The starting design is a nanobody modelled against a helical surface of its target, an ArsR family transcriptional regulator from the Rhizobium/Agrobacterium group.

Target sequence: MKRASTLLTAMSNPRRLQVLSLIARQEIAVGVLAEQIGLSQSALSQHLAKLRRAGSVKTRRDSQHTYYSCRSAAVLTVLSALEAIAWTEQAAAPSRAKAKVAG

Starting nanobody: EVKLVESGGGLVQPGGSLRLSCAASGRSVSDMDTGWYRQTPGKQRDLVAGIFGLVLIEYGDSVKGRFTISRDNTKNTVYLQMNSLKPEDTAVYYCAARGLPLRDPNAKMYWGQGTQVTVSS

Co-folded model of the target and the binder:
Amino acid sequence: MKRASTLLTAMSNPRRLQVLSLIARQEIAVGVLAEQIGLSQSALSQHLAKLRRAGSVKTRRDSQHTYYSCRSAAVLTVLSALEAIAWTEQAAAPSRAKAKVAG
Amino acid sequence: EVKLVESGGGLVQPGGSLRLSCAASGRSVSDMDTGWYRQTPGKQRDLVAGIFGLVLIEYGDSVKGRFTISRDNTKNTVYLQMNSLKPEDTAVYYCAARGLPLRDPNAKMYWGQGTQVTVSS
């Protein structure tokens, strides 16, 4: 339970969700990631540190750049569920054996 | 701008099969959540199948086990394979897509024009 709570705490920020959504699909250099999200590299670095401490991301360094990626099954599952929730809030409510989705 | 065009609808007997296609342009389907809805007159659109994020596929309970959603990224197309069709599957089927809201919270929902599926003896 503590590991799940730690992960959710690390993910409970709009910028960190953006970061994870981007690096889940491809490995991205920190400079490129900062530009894509619209943060300074120092602000991004603070968010990345929180993600690293939670064990949610991997890093790779070459001689000039640091790259981030995410292959965590737990993170991918949570991100996908959040995508489904956002989808149903904008579309007609889906039915799963008569279950209702709050808009 | 994303445009979605459905095809593959038609008339089929109970127990038959159809494959619906949704050709997307303007953006890669690999970077979107995608889905199929269906609607009968006088009723709300119901989710038939959706691909959400990288790992989640959901089906409406009445089609689970009979319908399969898939994507072909090289053709930028989403498919709905419909097997063991029943008269209650008769509806207009709509393709829907949306950019990933976790990356772009202002992403909007795009809808196709719809394709009629009729299951009748």

Numbering runs sequentially along each chain and follows no antibody scheme. All structures and binding effects described here are computed predictions, not experimental findings.

The binder's Asp33, Tyr37, Phe52, Ala96, Arg98 and Met109 gather around the target's Trp87. Its CDR2 loop forms backbone hydrogen bonds with target Ser80, while CDR3 residues 100 to 103 lie across two helical stretches, around target Ser21 and Glu83. Each variant is made from, and compared with, the best design so far, called the template.

Binder Asp31 lightly brushes target Arg25, and binder Gly53 grazes target Arg25, Ser80 and Glu83. Should the D31L+G53R variant bind worse than the template?

Prediction: Yes, it should bind worse, and the template stays. No reliable pose emerges. An arginine may be hard to fit where glycine sat, but either mutation could be responsible.

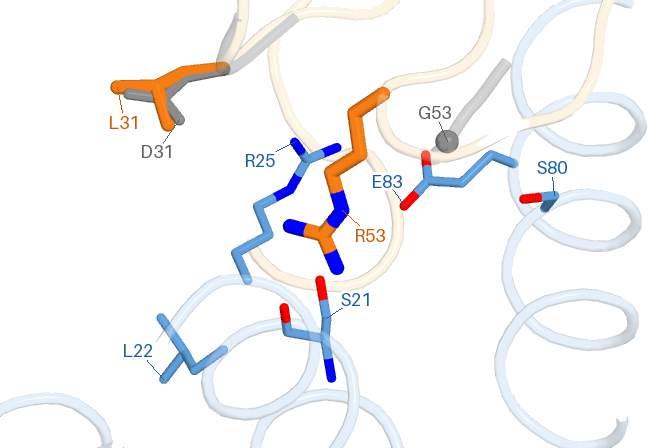
D31L+G53R laid onto the template's pose near target Ser21, Leu22, Arg25, Ser80 and Glu83, with old side chains gray, new ones orange and target residues blue. Here and below, any dashes link polar atoms that lie close in one sampled model; the description keeps to bonds found in a majority of the models.

Thr34, in the binder's CDR1, has only marginal contact with target Trp87. Does T34M improve complementarity at the interface?

Prediction: No, modelled binding worsens. The variant cannot be placed with confidence, and so small an original contact does little to explain the loss.

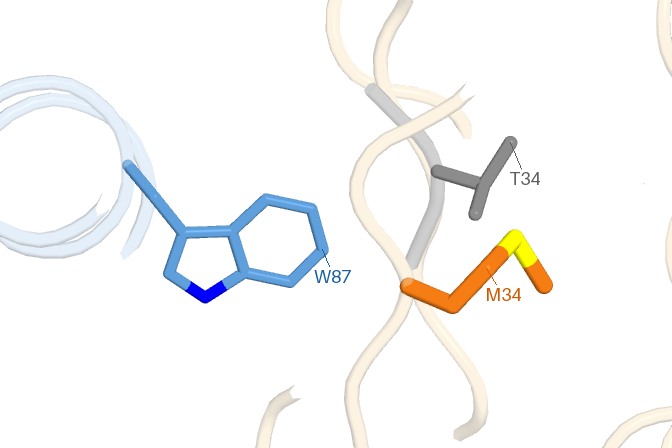
T34M beside target Trp87.

Binder Asp31, also in CDR1, sits just within reach of target Arg25. Does D31H improve binding, or is it a liability?

Prediction: It is expected to be a liability. The pose is uncertain, but both replacements of Asp31 remove a negative charge near the positive arginine, so a lost attraction is plausible.

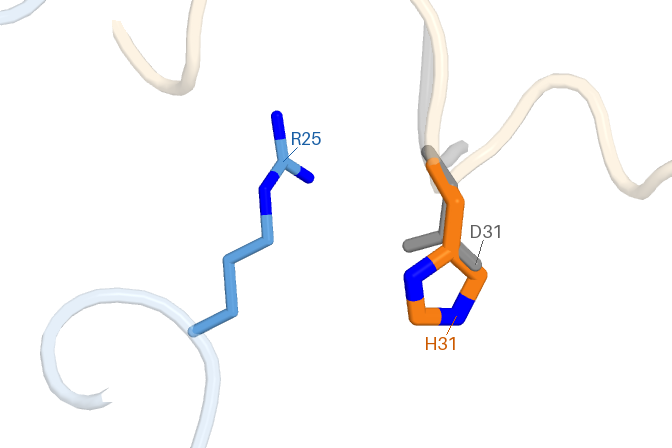
D31H beside target Arg25.

Binder Asp33 rests against target Trp87 and the similarly charged Glu83, while binder Ala97 only skims Trp87. Does D33V+A97Y compromise binding?

Prediction: Yes, computed binding is compromised, and there is no dependable structure to inspect. Any relief of charge repulsion is apparently outweighed, perhaps by tyrosine's bulk or by valine's inability to hydrogen-bond through its side chain.

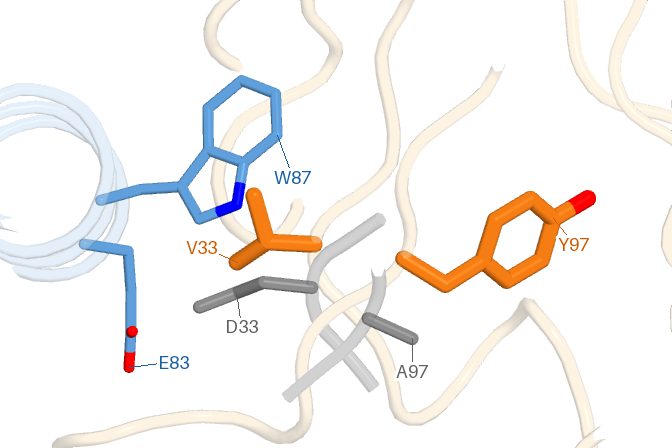
D33V+A97Y with target Glu83 and Trp87.

In the binder's CDR3, Pro101 contacts target Glu83 and Ala86, and Leu102 nestles against target Leu79, Leu82 and Glu83. Does P101L+L102I damage binding?

Prediction: It does not; binding should be about the same, and the template is retained. Both new residues make backbone hydrogen bonds to Glu83, and Ile102 also reaches target Leu17. Binder Arg98 gains a salt bridge to Glu83, while binder Leu100 loses touch with target Arg25. The added contacts bring no clear net benefit.

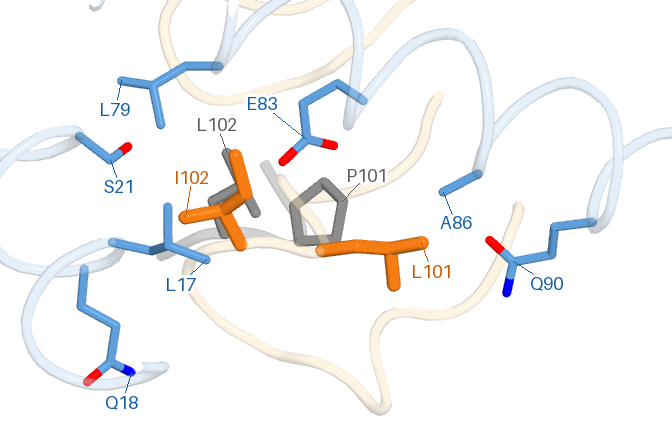
P101L+L102I with target Leu17, Gln18, Ser21, Leu79, Glu83, Ala86 and Gln90.

Binder Leu102 occupies the patch around target Leu79 and Leu82, and binder Met109 lies against target Trp87, Gln90 and Ala91. Does L102N+M109V disrupt association with the target?

Prediction: Yes, association is predicted to weaken, with no trustworthy pose. Polar asparagine probably suits the leucine patch poorly, and valine may fall short of methionine's reach, though the two effects are not separated.

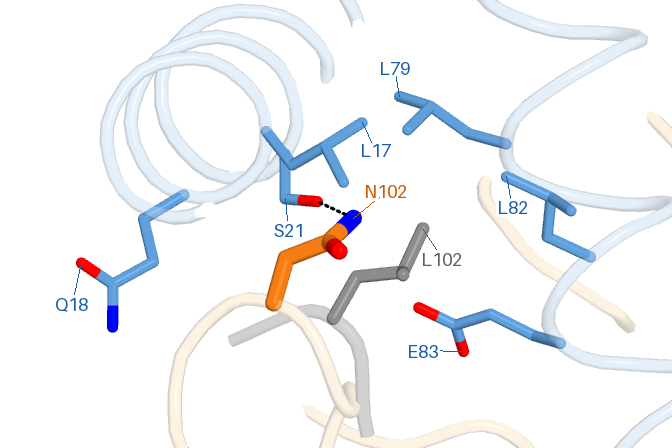
L102N among target Leu17, Gln18, Ser21, Leu79, Leu82 and Glu83.

Binder Asp33 adjoins target Glu83 and Trp87. In CDR2, Val55 touches target Leu76 and hydrogen-bonds through its backbone to target Ser80. Should D33R+V55R bind worse than the template?

Prediction: Yes, it should bind worse. Its placement is unresolved. A positive charge beside Glu83 looks attractive on paper, but one or both long arginines may not fit.

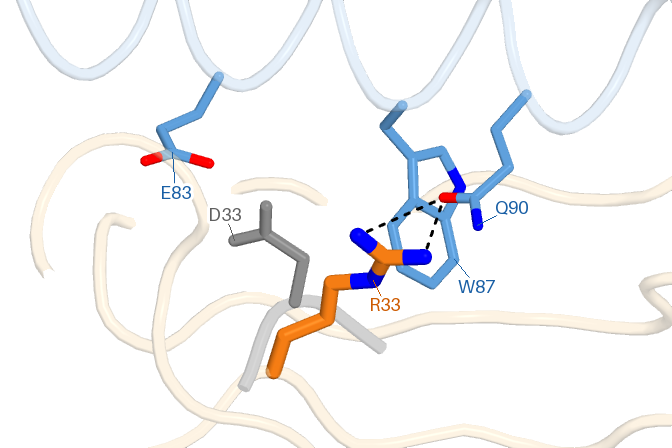
D33R with target Glu83, Trp87 and Gln90.

Leu56, in the binder's CDR2, leans on target Ser80. Does L56G make the interface more complementary?

Prediction: No, computed binding worsens, and no convincing pose is found. Glycine removes the contacting side chain and may also loosen a loop whose backbone bonds to Ser80.

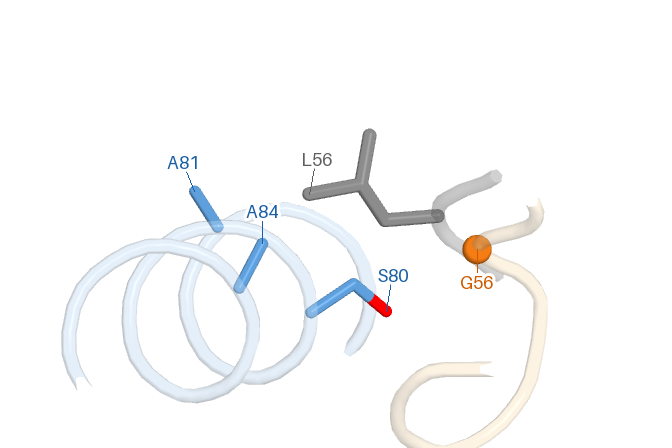
L56G with target Ser80, Ala81 and Ala84.

Binder Pro101 sits against target Glu83 and Ala86. Does P101V improve binding, or is it a liability?

Prediction: It greatly improves modelled binding, and this variant becomes the template. Val101 makes a backbone hydrogen bond to Glu83. Binder Arg98 gains a salt bridge with Glu83 and a hydrogen bond to its backbone, and binder Leu102 reaches target Leu17. Packing is lost between Arg98 and target Gln90, and between binder Leu100 and target Arg25.

Unlike proline, valine has a backbone NH to donate, which probably helps. Yet P101L+L102I makes similar bonds without a gain, so valine's compact shape or the retention of Leu102 may also matter.

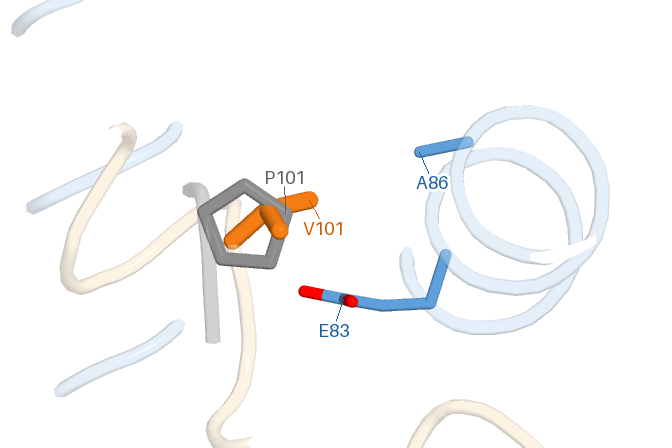
P101V with target Glu83 and Ala86.

In this template, Asp33 still meets target Glu83 and Trp87. Binder Leu102 contacts target Leu17, Leu79 and Leu82, and both touches and hydrogen-bonds to Glu83. Is binding compromised by D33Y+L102R?

Prediction: Yes, it is expected to be severely compromised. No reliable pose shows why, but a charge among leucines and a large ring beside Trp87 are both plausible costs.

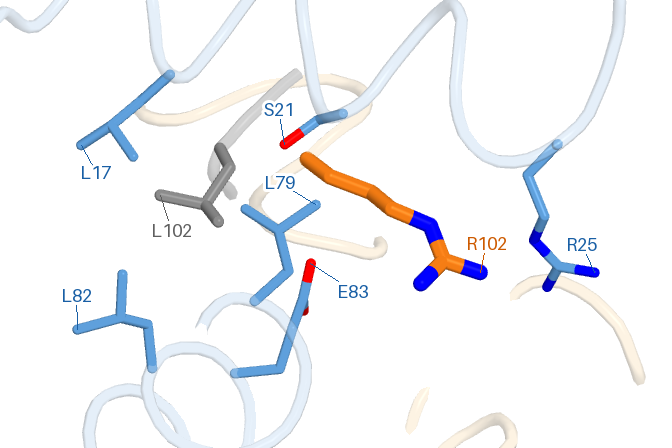
L102R among target Leu17, Ser21, Arg25, Leu79, Leu82 and Glu83.

Binder Leu56 still rests on target Ser80. Does L56W damage binding?

Prediction: It does not; computed binding is stable, and the template stays. Trp56 spreads over target Thr77, Ser80, Ala81 and Ala84, but binder Phe52 loses its backbone hydrogen bond to Ser80. The gain and loss may cancel.

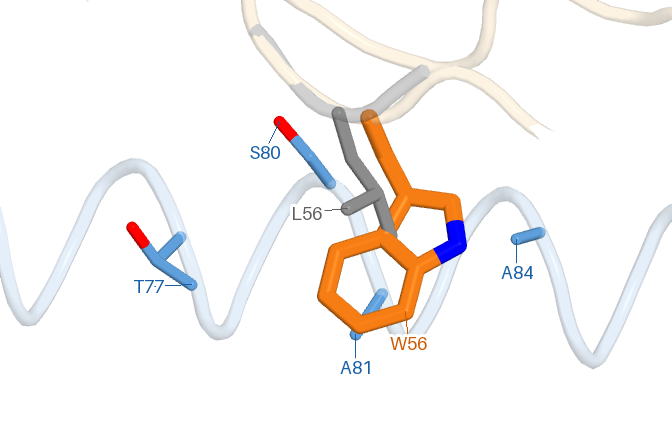
L56W with target Thr77, Ser80, Ala81 and Ala84.

Binder Leu54 lies against target Arg25, and binder Leu56 against target Ser80. Does L54E+L56T disrupt association?

Prediction: No, association should be largely unaffected, and neither mutation is carried forward. Glu54 forms a salt bridge with Arg25 and Thr56 hydrogen-bonds to Ser80, while binder Val55 loses contact with target Leu76. The new polar bonds may only repay the cost of shedding water and losing that packing.

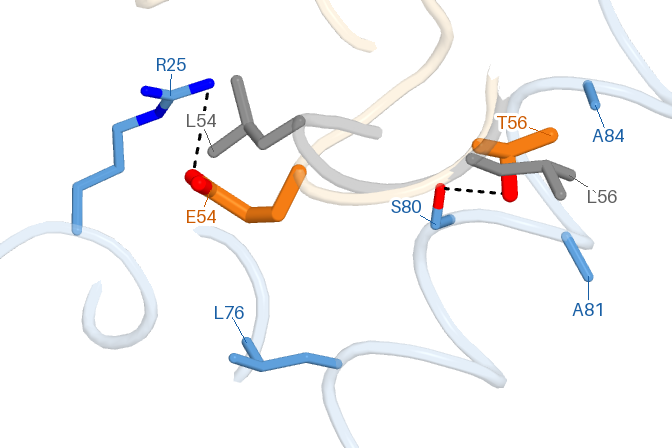
L54E+L56T with target Arg25, Leu76, Ser80, Ala81 and Ala84.

Met109, in the binder's CDR3, covers target Trp87, Gln90 and Ala91. Should the M109F variant bind worse than the template?

Prediction: No, it should bind about as well, so the template is unchanged. Phe109 touches the same residues, suggesting that either large hydrophobic side chain serves here.

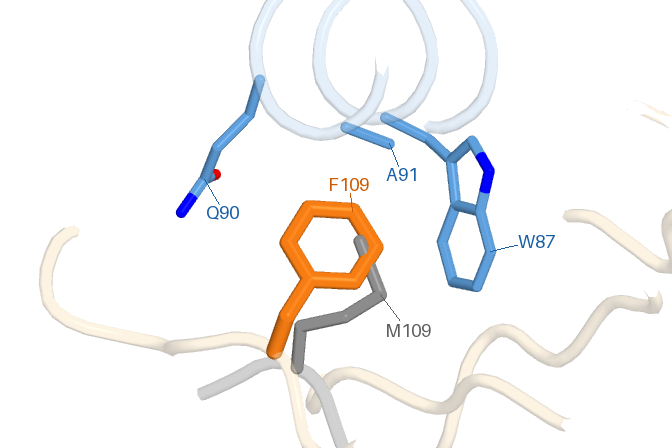
M109F with target Trp87, Gln90 and Ala91.

Binder Asp33 presses against target Trp87 and holds its negative charge near target Glu83. Does D33G improve complementarity?

Prediction: No, modelled binding worsens. Gly33 scarcely reaches Trp87, although binder Val101 gains contact with target Ala86. The lost packing seems to cost more than removing the repulsion saves.

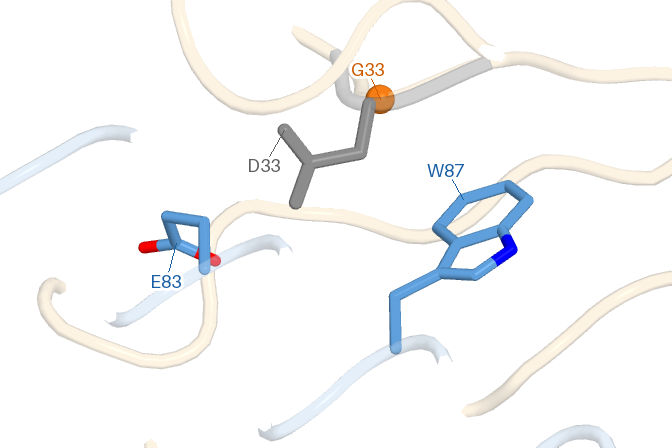
D33G with target Glu83 and Trp87.

With binder Asp33 still beside target Glu83 and Trp87, is D33Y alone an improvement or a liability?

Prediction: It is a serious liability for computed binding. The variant has no credible pose, and tyrosine is probably too large for this spot. This mutation could be enough to explain the result for D33Y+L102R, leaving the effect of Arg102 unknown.

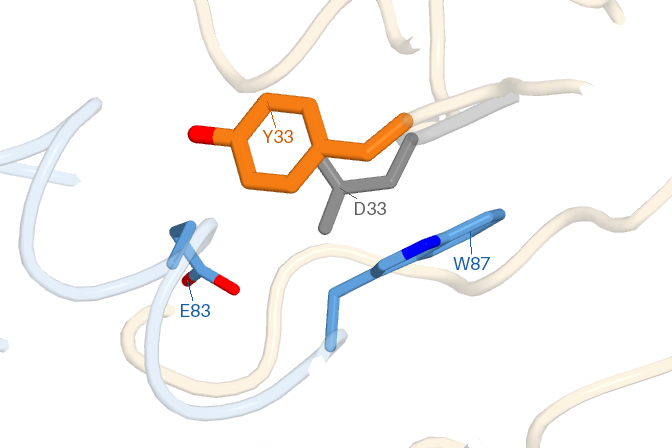
D33Y with target Glu83 and Trp87.

Binder Asp33 and Arg98 both contact target Glu83 and Trp87. Arg98 forms a salt bridge with Glu83 and hydrogen-bonds to the target's Gln90 and its backbone at Glu83 and Ala86. Does D33N+R98Q compromise binding?

Prediction: It does not; binding is expected to strengthen, and both mutations join the template. Asn33 keeps aspartate's packing and hydrogen-bonds to Glu83. Gln98 stays against Trp87 but gives up arginine's polar bonds. Binder Val101 and Trp111 gain contacts with target Ala86 and Ala91, respectively.

Asparagine plausibly removes the repulsion while preserving shape, which could make a balancing positive charge at 98 less necessary. Neither mutation is tested alone, so the credit belongs to the pair.

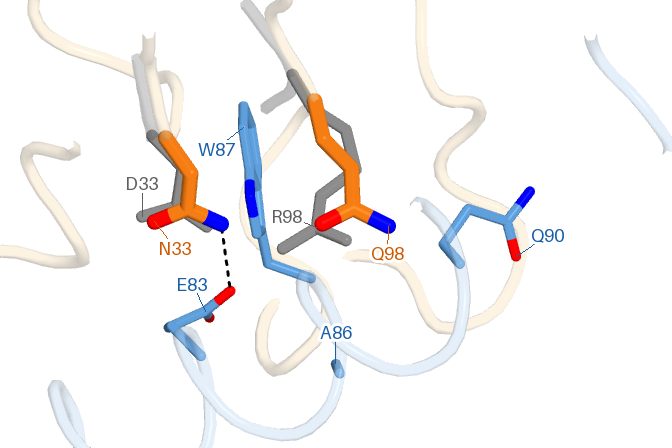
D33N+R98Q with target Glu83, Ala86, Trp87 and Gln90.

Binder Asn33 now bonds to target Glu83 and touches Trp87. Binder Arg103 hydrogen-bonds to target Gln18 and Ser21 and lies on Ser21 and Leu22, near the target's positive Arg25. Does N33Y+R103S damage binding?

Prediction: It does; modelled binding suffers badly, and the pose is uncertain. Given the earlier D33Y result, tyrosine is the likelier cause, and little can be concluded about serine.

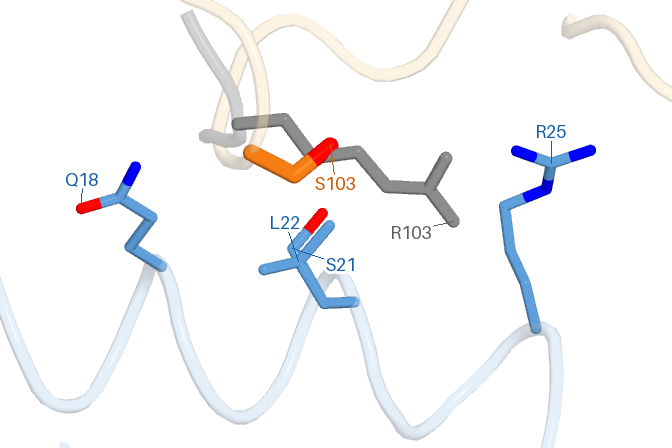
R103S with target Gln18, Ser21, Leu22 and Arg25.

Binder Arg103 contacts target Gln18, Ser21 and Leu22 close to Arg25, while binder Met109 meets target Trp87, Gln90 and Ala91. Does R103L+M109F disrupt association?

Prediction: No, association should be promoted, and this variant becomes the template. Leu103 keeps the packing against Ser21 and Leu22, shedding arginine's hydrogen bonds along with its charge. Phe109 keeps methionine's contacts, and binder Leu100 regains contact with Arg25. Since M109F alone is neutral on an earlier template, R103L probably drives the gain, perhaps by ending the repulsion with Arg25.

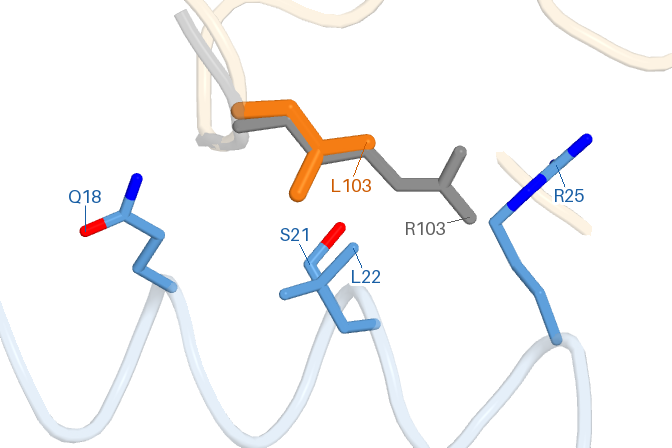
R103L with target Gln18, Ser21, Leu22 and Arg25.

The best design overall carries D33N+R98Q+P101V+R103L+M109F. It is predicted to bind far better than the starting nanobody, and its interface is modelled with confidence.

Its sequence: EVKLVESGGGLVQPGGSLRLSCAASGRSVSDMNTGWYRQTPGKQRDLVAGIFGLVLIEYGDSVKGRFTISRDNTKNTVYLQMNSLKPEDTAVYYCAAQGLVLLDPNAKFYWGQGTQVTVSS

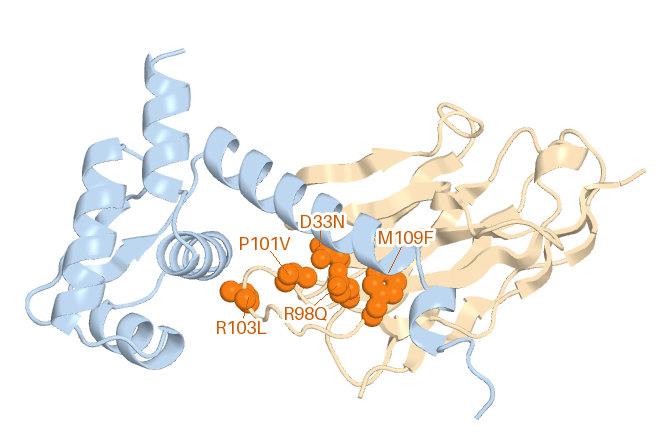
The whole final complex, with the target pale blue, the binder pale orange and side chains that differ from the start as orange spheres.

Against this target, the predictions favor a binder that surrounds Trp87 and offers hydrogen bonds to Glu83. Binder Asn33, Tyr37, Phe52, Ala96, Gln98 and Phe109 enclose the tryptophan, with methionine serving about as well at 109. Position 33 does best with a small, neutral polar side chain, as asparagine paired with Gln98. Valine at 101, whose backbone bonds to target Glu83, gives the largest predicted gain.

The favored CDR3 is hydrophobic from 100 to 103, with Leu102 against target Leu17, Leu79 and Leu82, and Leu103 against target Ser21 and Leu22. Near target Arg25, neutral or acidic binder residues are preferred, including Asp31, which forms a salt bridge with it in the final model. CDR2 holds target Ser80 through its backbone, and binder position 56 accepts varied side chains.

The predictions argue against tyrosine at binder position 33, glycine at 33 or 56, histidine at 31 and methionine at 34. Polar residues at 102 and arginines in CDR2 are also suspect, though they appear only alongside other mutations. Preserving packing while easing like-charge pairs appears to do more for predicted binding than simply adding contacts.